Engineer: The target is the transcription elongation factor GreAB from Hahellaceae, or possibly one domain of it, and the binder is a 65-residue minibinder.

Target sequence: MSKTYLVQQIINSLEADLETVKAQARGAHEAATHEESNAENKYDTFGLESGYLASGLSRRVQEIGQSLQAYRELTLRVFSNDDEIRLTAMVTLDDDRRLKYFIGPGAAGLVVCYEDCDVRVITPQSPLGQQLLGKTVGDDIRLMQKGVYIPASITDVA

Starting binder: PHLEIEFNADDVEYTREELRRALAELARHVRPEVIEQVRPFIETARNGDALLEAKRMLQAMAAAH

Folding the sequences together gives this model.
Amino acid sequence: MSKTYLVQQIINSLEADLETVKAQARGAHEAATHEESNAENKYDTFGLESGYLASGLSRRVQEIGQSLQAYRELTLRVFSNDDEIRLTAMVTLDDDRRLKYFIGPGAAGLVVCYEDCDVRVITPQSPLGQQLLGKTVGDDIRLMQKGVYIPASITDVA
Amino acid sequence: PHLEIEFNADDVEYTREELRRALAELARHVRPEVIEQVRPFIETARNGDALLEAKRMLQAMAAAH
């Protein structure tokens, strides 16, 4: 999987997320409007809870927009096995094609599948990203899987 | 209510299960209509940023009760 294709798929996922969040915002607005027209609901906390939902949706829209801008402006680096891992590195652990990770500016945890190759997005701020930054091929890390740390080795950087 | 959520942005499925458990606990204190508005944020999330916002929503609602 090329990094150019991977970045395009991450952008596509973020654009879909943006449309989903906008639809959720419309649903929350419609629910709040219905509550205002039905006075029997004024004894519950629906209005306060809907406010937290609206605030969260607004923050989410802004965060998705920031991630989209970062990915669209992203310069992809070419890495050799002697280079320290940093933003835009694609890292393979234990020579295992199922343990491939791309360090991007957002969307940690997203999985992109192409031609039987799965790549998981991580970020400098995510747990695995924090471990990998500054490392090189041959270094060891602790991989969290299903709540358990297991040892792994960095075997390729591209 | 006390919401104990183990959050790992790199492991979306693990974190989703943690959020599902927290949502079920919150449902004992919050109207079904609000729960059903929040559930899609947990179930449709494809990345950790989306799940982090779901966690923030749940924690804010729990603090209000």

What is the site like?

Analyst: The binder's second and third helices lie against a helical stretch of the target, from T45 to E63, while its loops reach target D17, A107 to G109, and S126. All effects on binding are estimated from modeled structures, and none has been tested experimentally.

Engineer: Does A to L at position 64 make this a better binder?

Analyst: Yes, it is predicted to. Alanine, late in helix 3, only grazes target L48 and Y52. Leucine packs against both, plus T45 and E49, so its longer nonpolar chain probably covers surface that alanine leaves open. This variant becomes the incumbent, the design that further swaps build on.

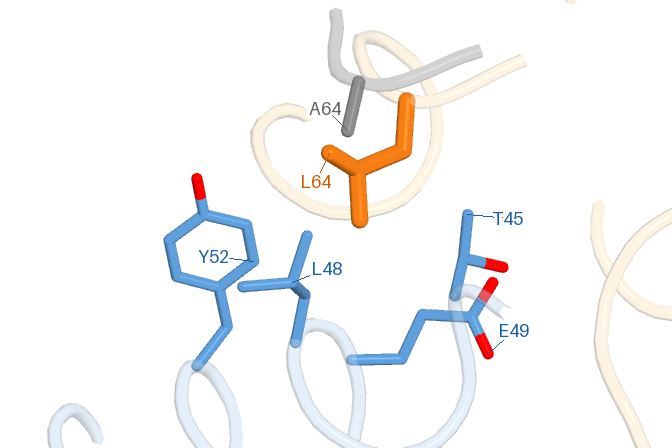
A to L at position 64, with the old side chain gray, the new one orange, and target T45, L48, E49 and Y52 blue. Each close-up shows one of several predicted models, with close polar atoms joined by dashes; the text counts only contacts that most of the models share.

Engineer: Does N to D at position 8 lose or gain affinity relative to the incumbent?

Analyst: Neither, as modeled. Both loop residues just brush target P127 and M144, which offer the new charge no partner. The incumbent stays.

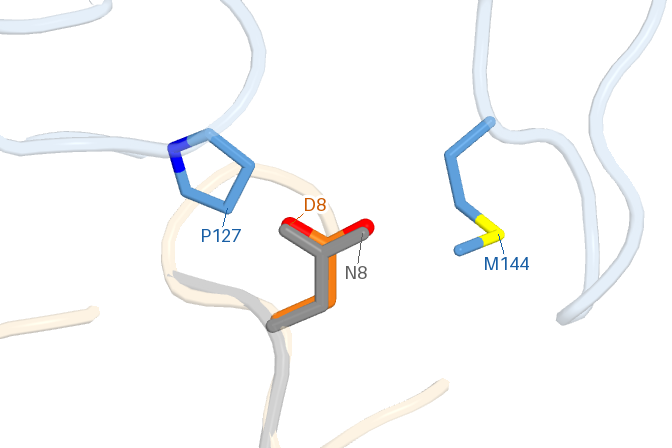
N to D at position 8, near target P127 and M144.

Engineer: E to D at position 53: gain, loss, or wash?

Analyst: A large predicted loss. From helix 3, glutamate rests on target G56 and forms a salt bridge with R59. Aspartate loses both and touches R60 instead. It keeps the charge but is one carbon shorter, which suggests that reach matters.

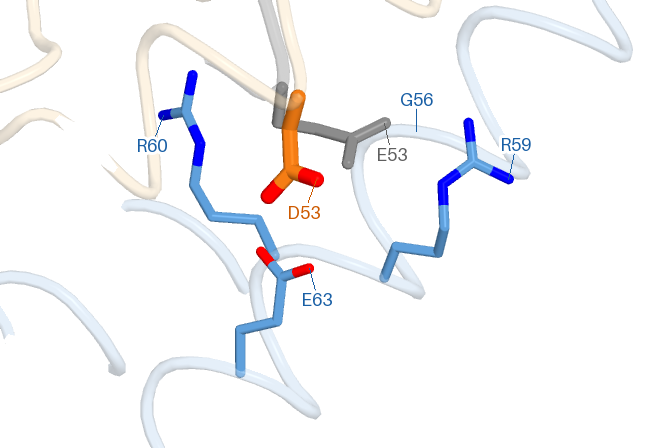
E to D at position 53, near target G56, R59, R60 and E63.

Engineer: Say whether V to Y at position 30 hurts or helps.

Analyst: It hurts predicted binding badly. The loop valine sits against target E49, whereas tyrosine finds no stable contact, and binder R31 comes off target F46. The ring may be too bulky here.

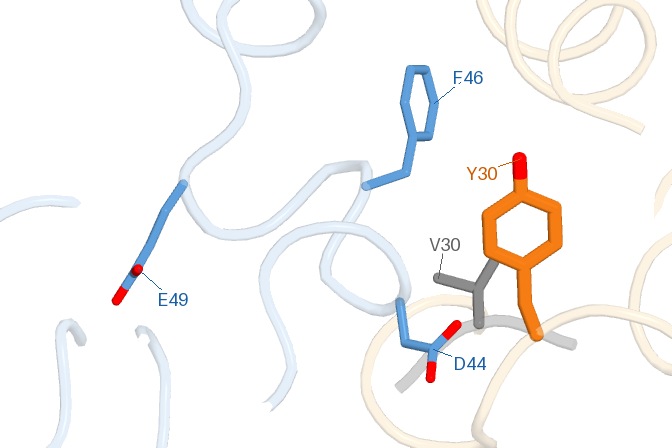
V to Y at position 30, near target D44, F46 and E49.

Engineer: Does R to Y at position 46 weaken the binder?

Analyst: Yes, it is predicted to be far weaker. This loop arginine forms a salt bridge with target D17. Tyrosine hydrogen-bonds to D17, touches A107 and makes a backbone bond with A108, but these apparently cannot replace the charge pair.

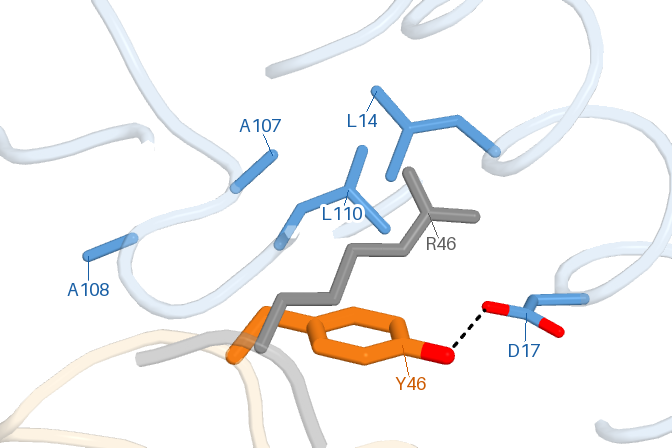
R to Y at position 46, with the old binder overlaid on the new pose, near target D17, A107 and A108.

Engineer: Does A to L at position 60 improve the binder?

Analyst: Yes, in the predictions. Both residues meet target Y52 from helix 3, but leucine plausibly covers more of the ring. It joins L64 in the incumbent.

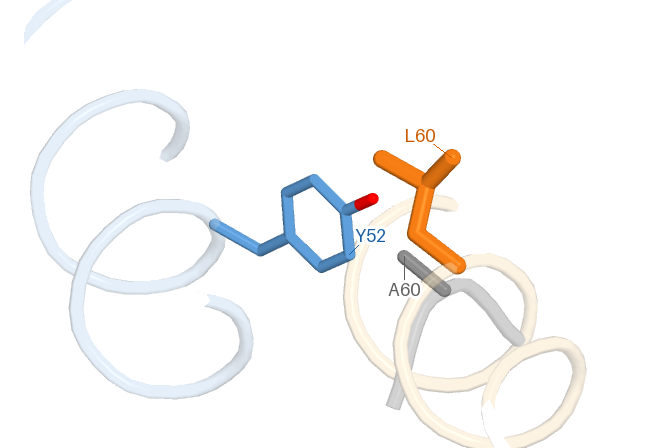
A to L at position 60, beside target Y52.

Engineer: On this new incumbent, does V to Y at position 30 lose or gain affinity?

Analyst: It again loses a great deal of predicted affinity. Tyrosine only skims target E49, where valine packs, and binder R31 again loses target F46. The repeat supports a poor local fit.

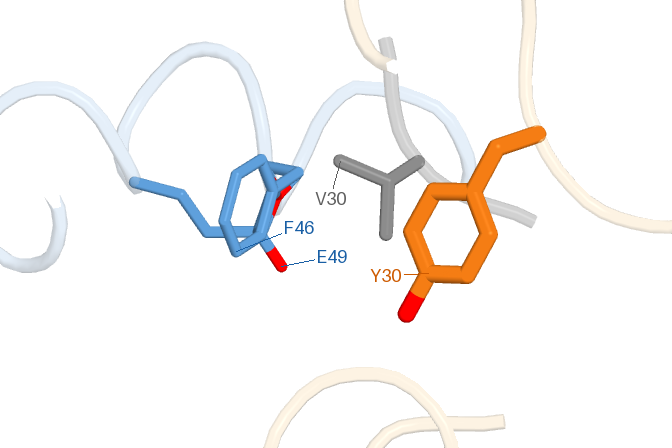
V to Y at position 30, near target F46 and E49.

Engineer: Is E to G at position 33 a gain, a loss, or a wash?

Analyst: A large computed loss. Glutamate hardly reaches target F46 and glycine has no steady contact, so direct contacts explain little. Glycine may loosen helix 2, which would fit binder V30 and V34 losing target E49 and F46, respectively.

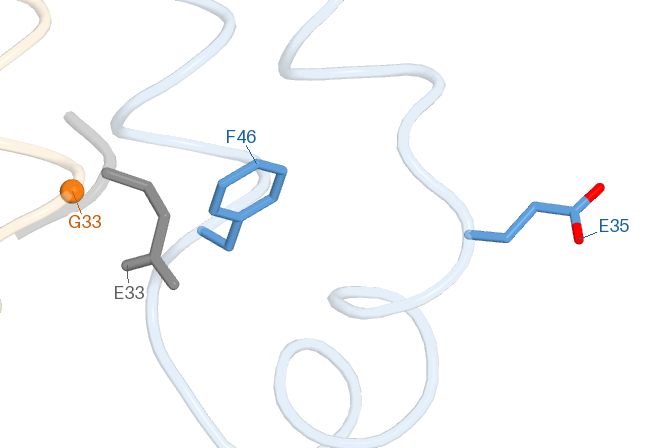
E to G at position 33, near target E35 and F46.

Engineer: Do D to N at position 10 and E to S at position 33 together hurt or help?

Analyst: They hurt, as modeled. Binder D10, in a loop, packs against target I122 and L128 and hydrogen-bonds to S126 and the L128 backbone. Asparagine keeps only glancing contacts, perhaps because this spot prefers a carboxylate. Serine loses the faint touch on target F46, and neither swap can take the blame alone.

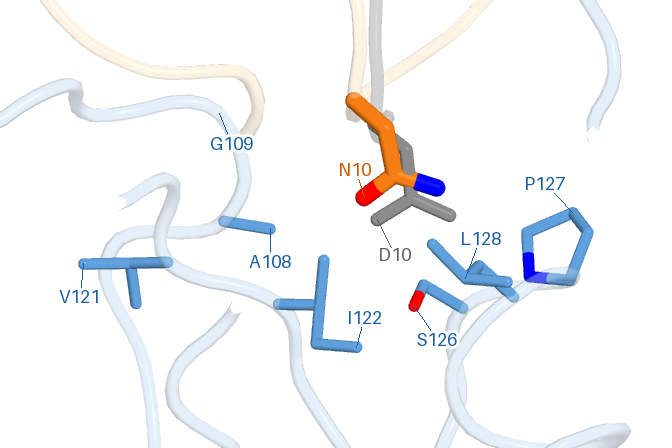
D to N at position 10, near target I122, S126 and L128.

Engineer: Is the binder weaker with V to M at position 38 and M to Y at position 57?

Analyst: Yes, much weaker by prediction. In helix 2, M38 loses most of valine's contact with target L53. In helix 3, M57 lies across target L53, G56 and L57, while tyrosine shifts to Y52 and L53 and bonds to the E49 backbone. Either larger residue could be disturbing the fit between the helices.

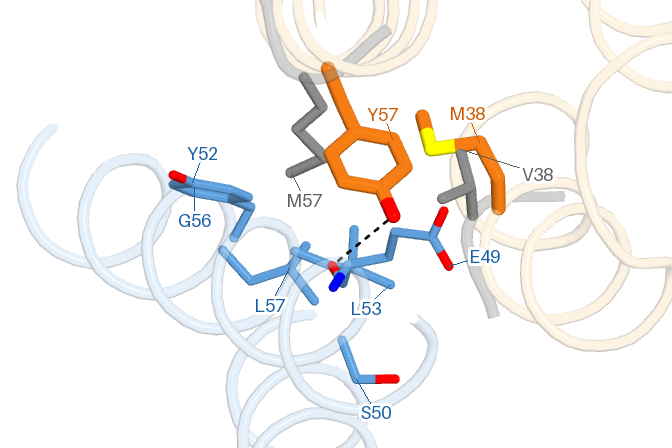
V to M at position 38 and M to Y at position 57, near target E49, Y52, L53, G56 and L57.

Engineer: Does L to K at position 60 make a better binder?

Analyst: No, it is predicted to be about the same. Lysine still lies on target Y52, although its charge comes near target R59. Its long carbon chain probably stands in for leucine. The incumbent keeps L60.

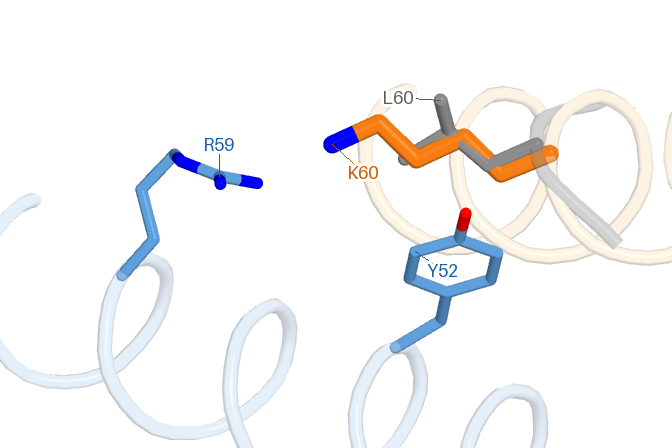
L to K at position 60, near target Y52 and R59.

Engineer: Does the variant with F to N at position 41 lose or gain affinity?

Analyst: It loses predicted affinity. From helix 2, phenylalanine presses against target Q24, L57 and R60. Asparagine makes only light contact with Q24, L53 and L57, and seems too small and polar to fill that space.

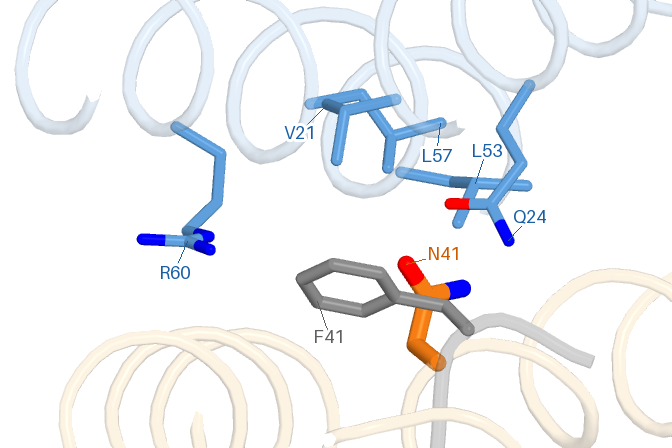
F to N at position 41, near target Q24, L53, L57 and R60.

Engineer: D to F at position 11 with A to V at position 50: gain, loss, or wash?

Analyst: A large modeled loss, which the contacts at these positions don't explain. Loop position 11 trades a faint touch on target K146 for faint ones on R120 and M144, and position 50 in helix 3 meets target R60 either way. Elsewhere, binder T44 loses target Q24 and binder M61 loses target Y52, but either swap could be responsible.

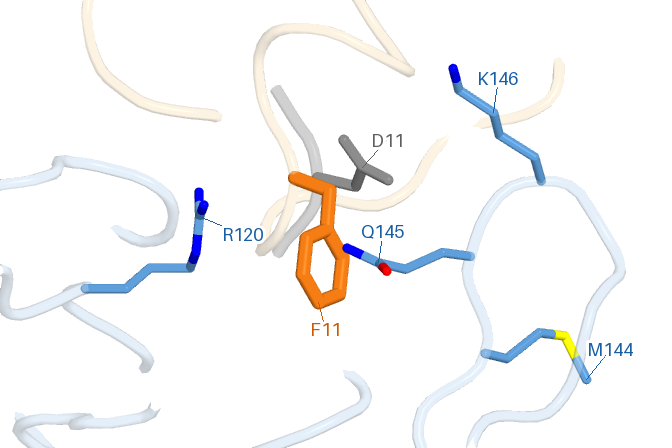
D to F at position 11, near target R120, M144 and K146.

Engineer: Say whether E to M at position 53 hurts or helps.

Analyst: It hurts greatly in the predictions. Methionine settles against target L57 and R60, giving up G56 and the R59 salt bridge. Length without charge appears insufficient.

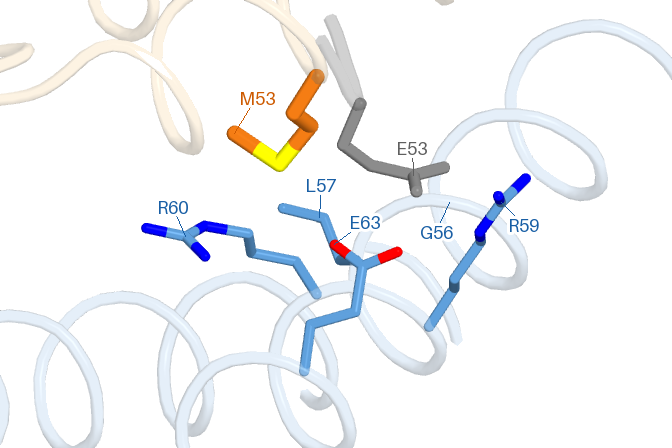
E to M at position 53, near target G56, L57, R59 and R60.

Engineer: Do N to D at position 47 and L to M at position 58 weaken the binder?

Analyst: No, it is predicted to be stronger. At loop position 47, a hydrogen bond to target R60 becomes a salt bridge, and packing on A107 and L110 persists, though the like charge of target D17 is close. Position 58 in helix 3 has no steady target contact before or after. The bridge is a plausible cause, but no variant separates the swaps. Both enter the incumbent.

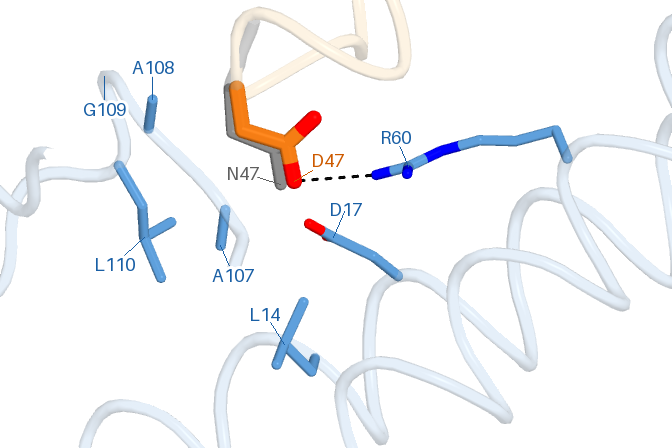
N to D at position 47, near target D17, R60, A107 and L110.

Engineer: Does E to Y at position 53 make a better binder?

Analyst: No, a far worse one, as computed. Tyrosine covers target G56, L57 and R60 but forfeits the R59 salt bridge. Aspartate and methionine lose it too, suggesting that this position needs both charge and reach.

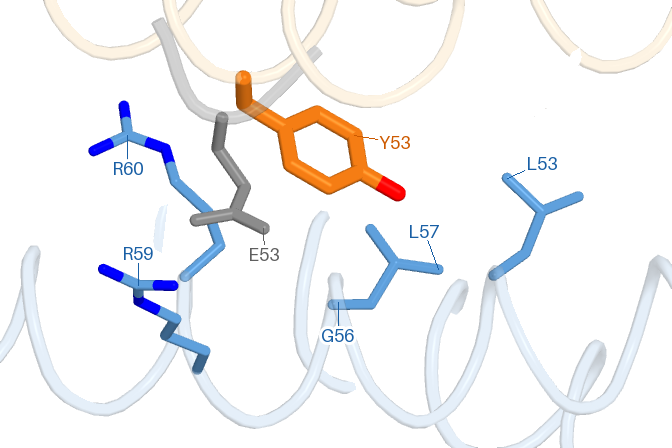
E to Y at position 53, near target G56, L57, R59 and R60.

Engineer: Which design is best overall?

Analyst: The one carrying D47, M58, L60 and L64, which is predicted to bind far better than the start, with a confidently modeled interface.

Final binder: PHLEIEFNADDVEYTREELRRALAELARHVRPEVIEQVRPFIETARDGDALLEAKRMMQLMAALH

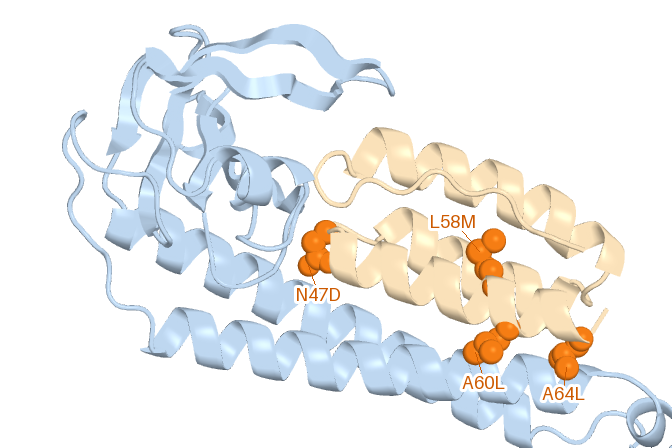
The final complex, with the target pale blue, the binder pale orange, and side chains changed from the start as orange spheres.

Engineer: What does this target want from a binder?

Analyst: The predictions favor nonpolar packing along the target's helical face: binder L64 and a long side chain at 60 around target Y52, binder M57 and M61 over target L53, and the ring of binder F41 against target L57. They also favor charge pairs, with binder E53 meeting target R59, binder R46 meeting target D17, and probably binder D47 meeting target R60. Binder D10 looks worth keeping for its hydrogen bonds, although the evidence at 10, 47 and 57 comes from paired swaps.

They disfavor tyrosine at binder position 30, glycine at 33, a small polar residue at 41, and shortening or neutralizing E53. In these models, new packing does not make up for a lost salt bridge.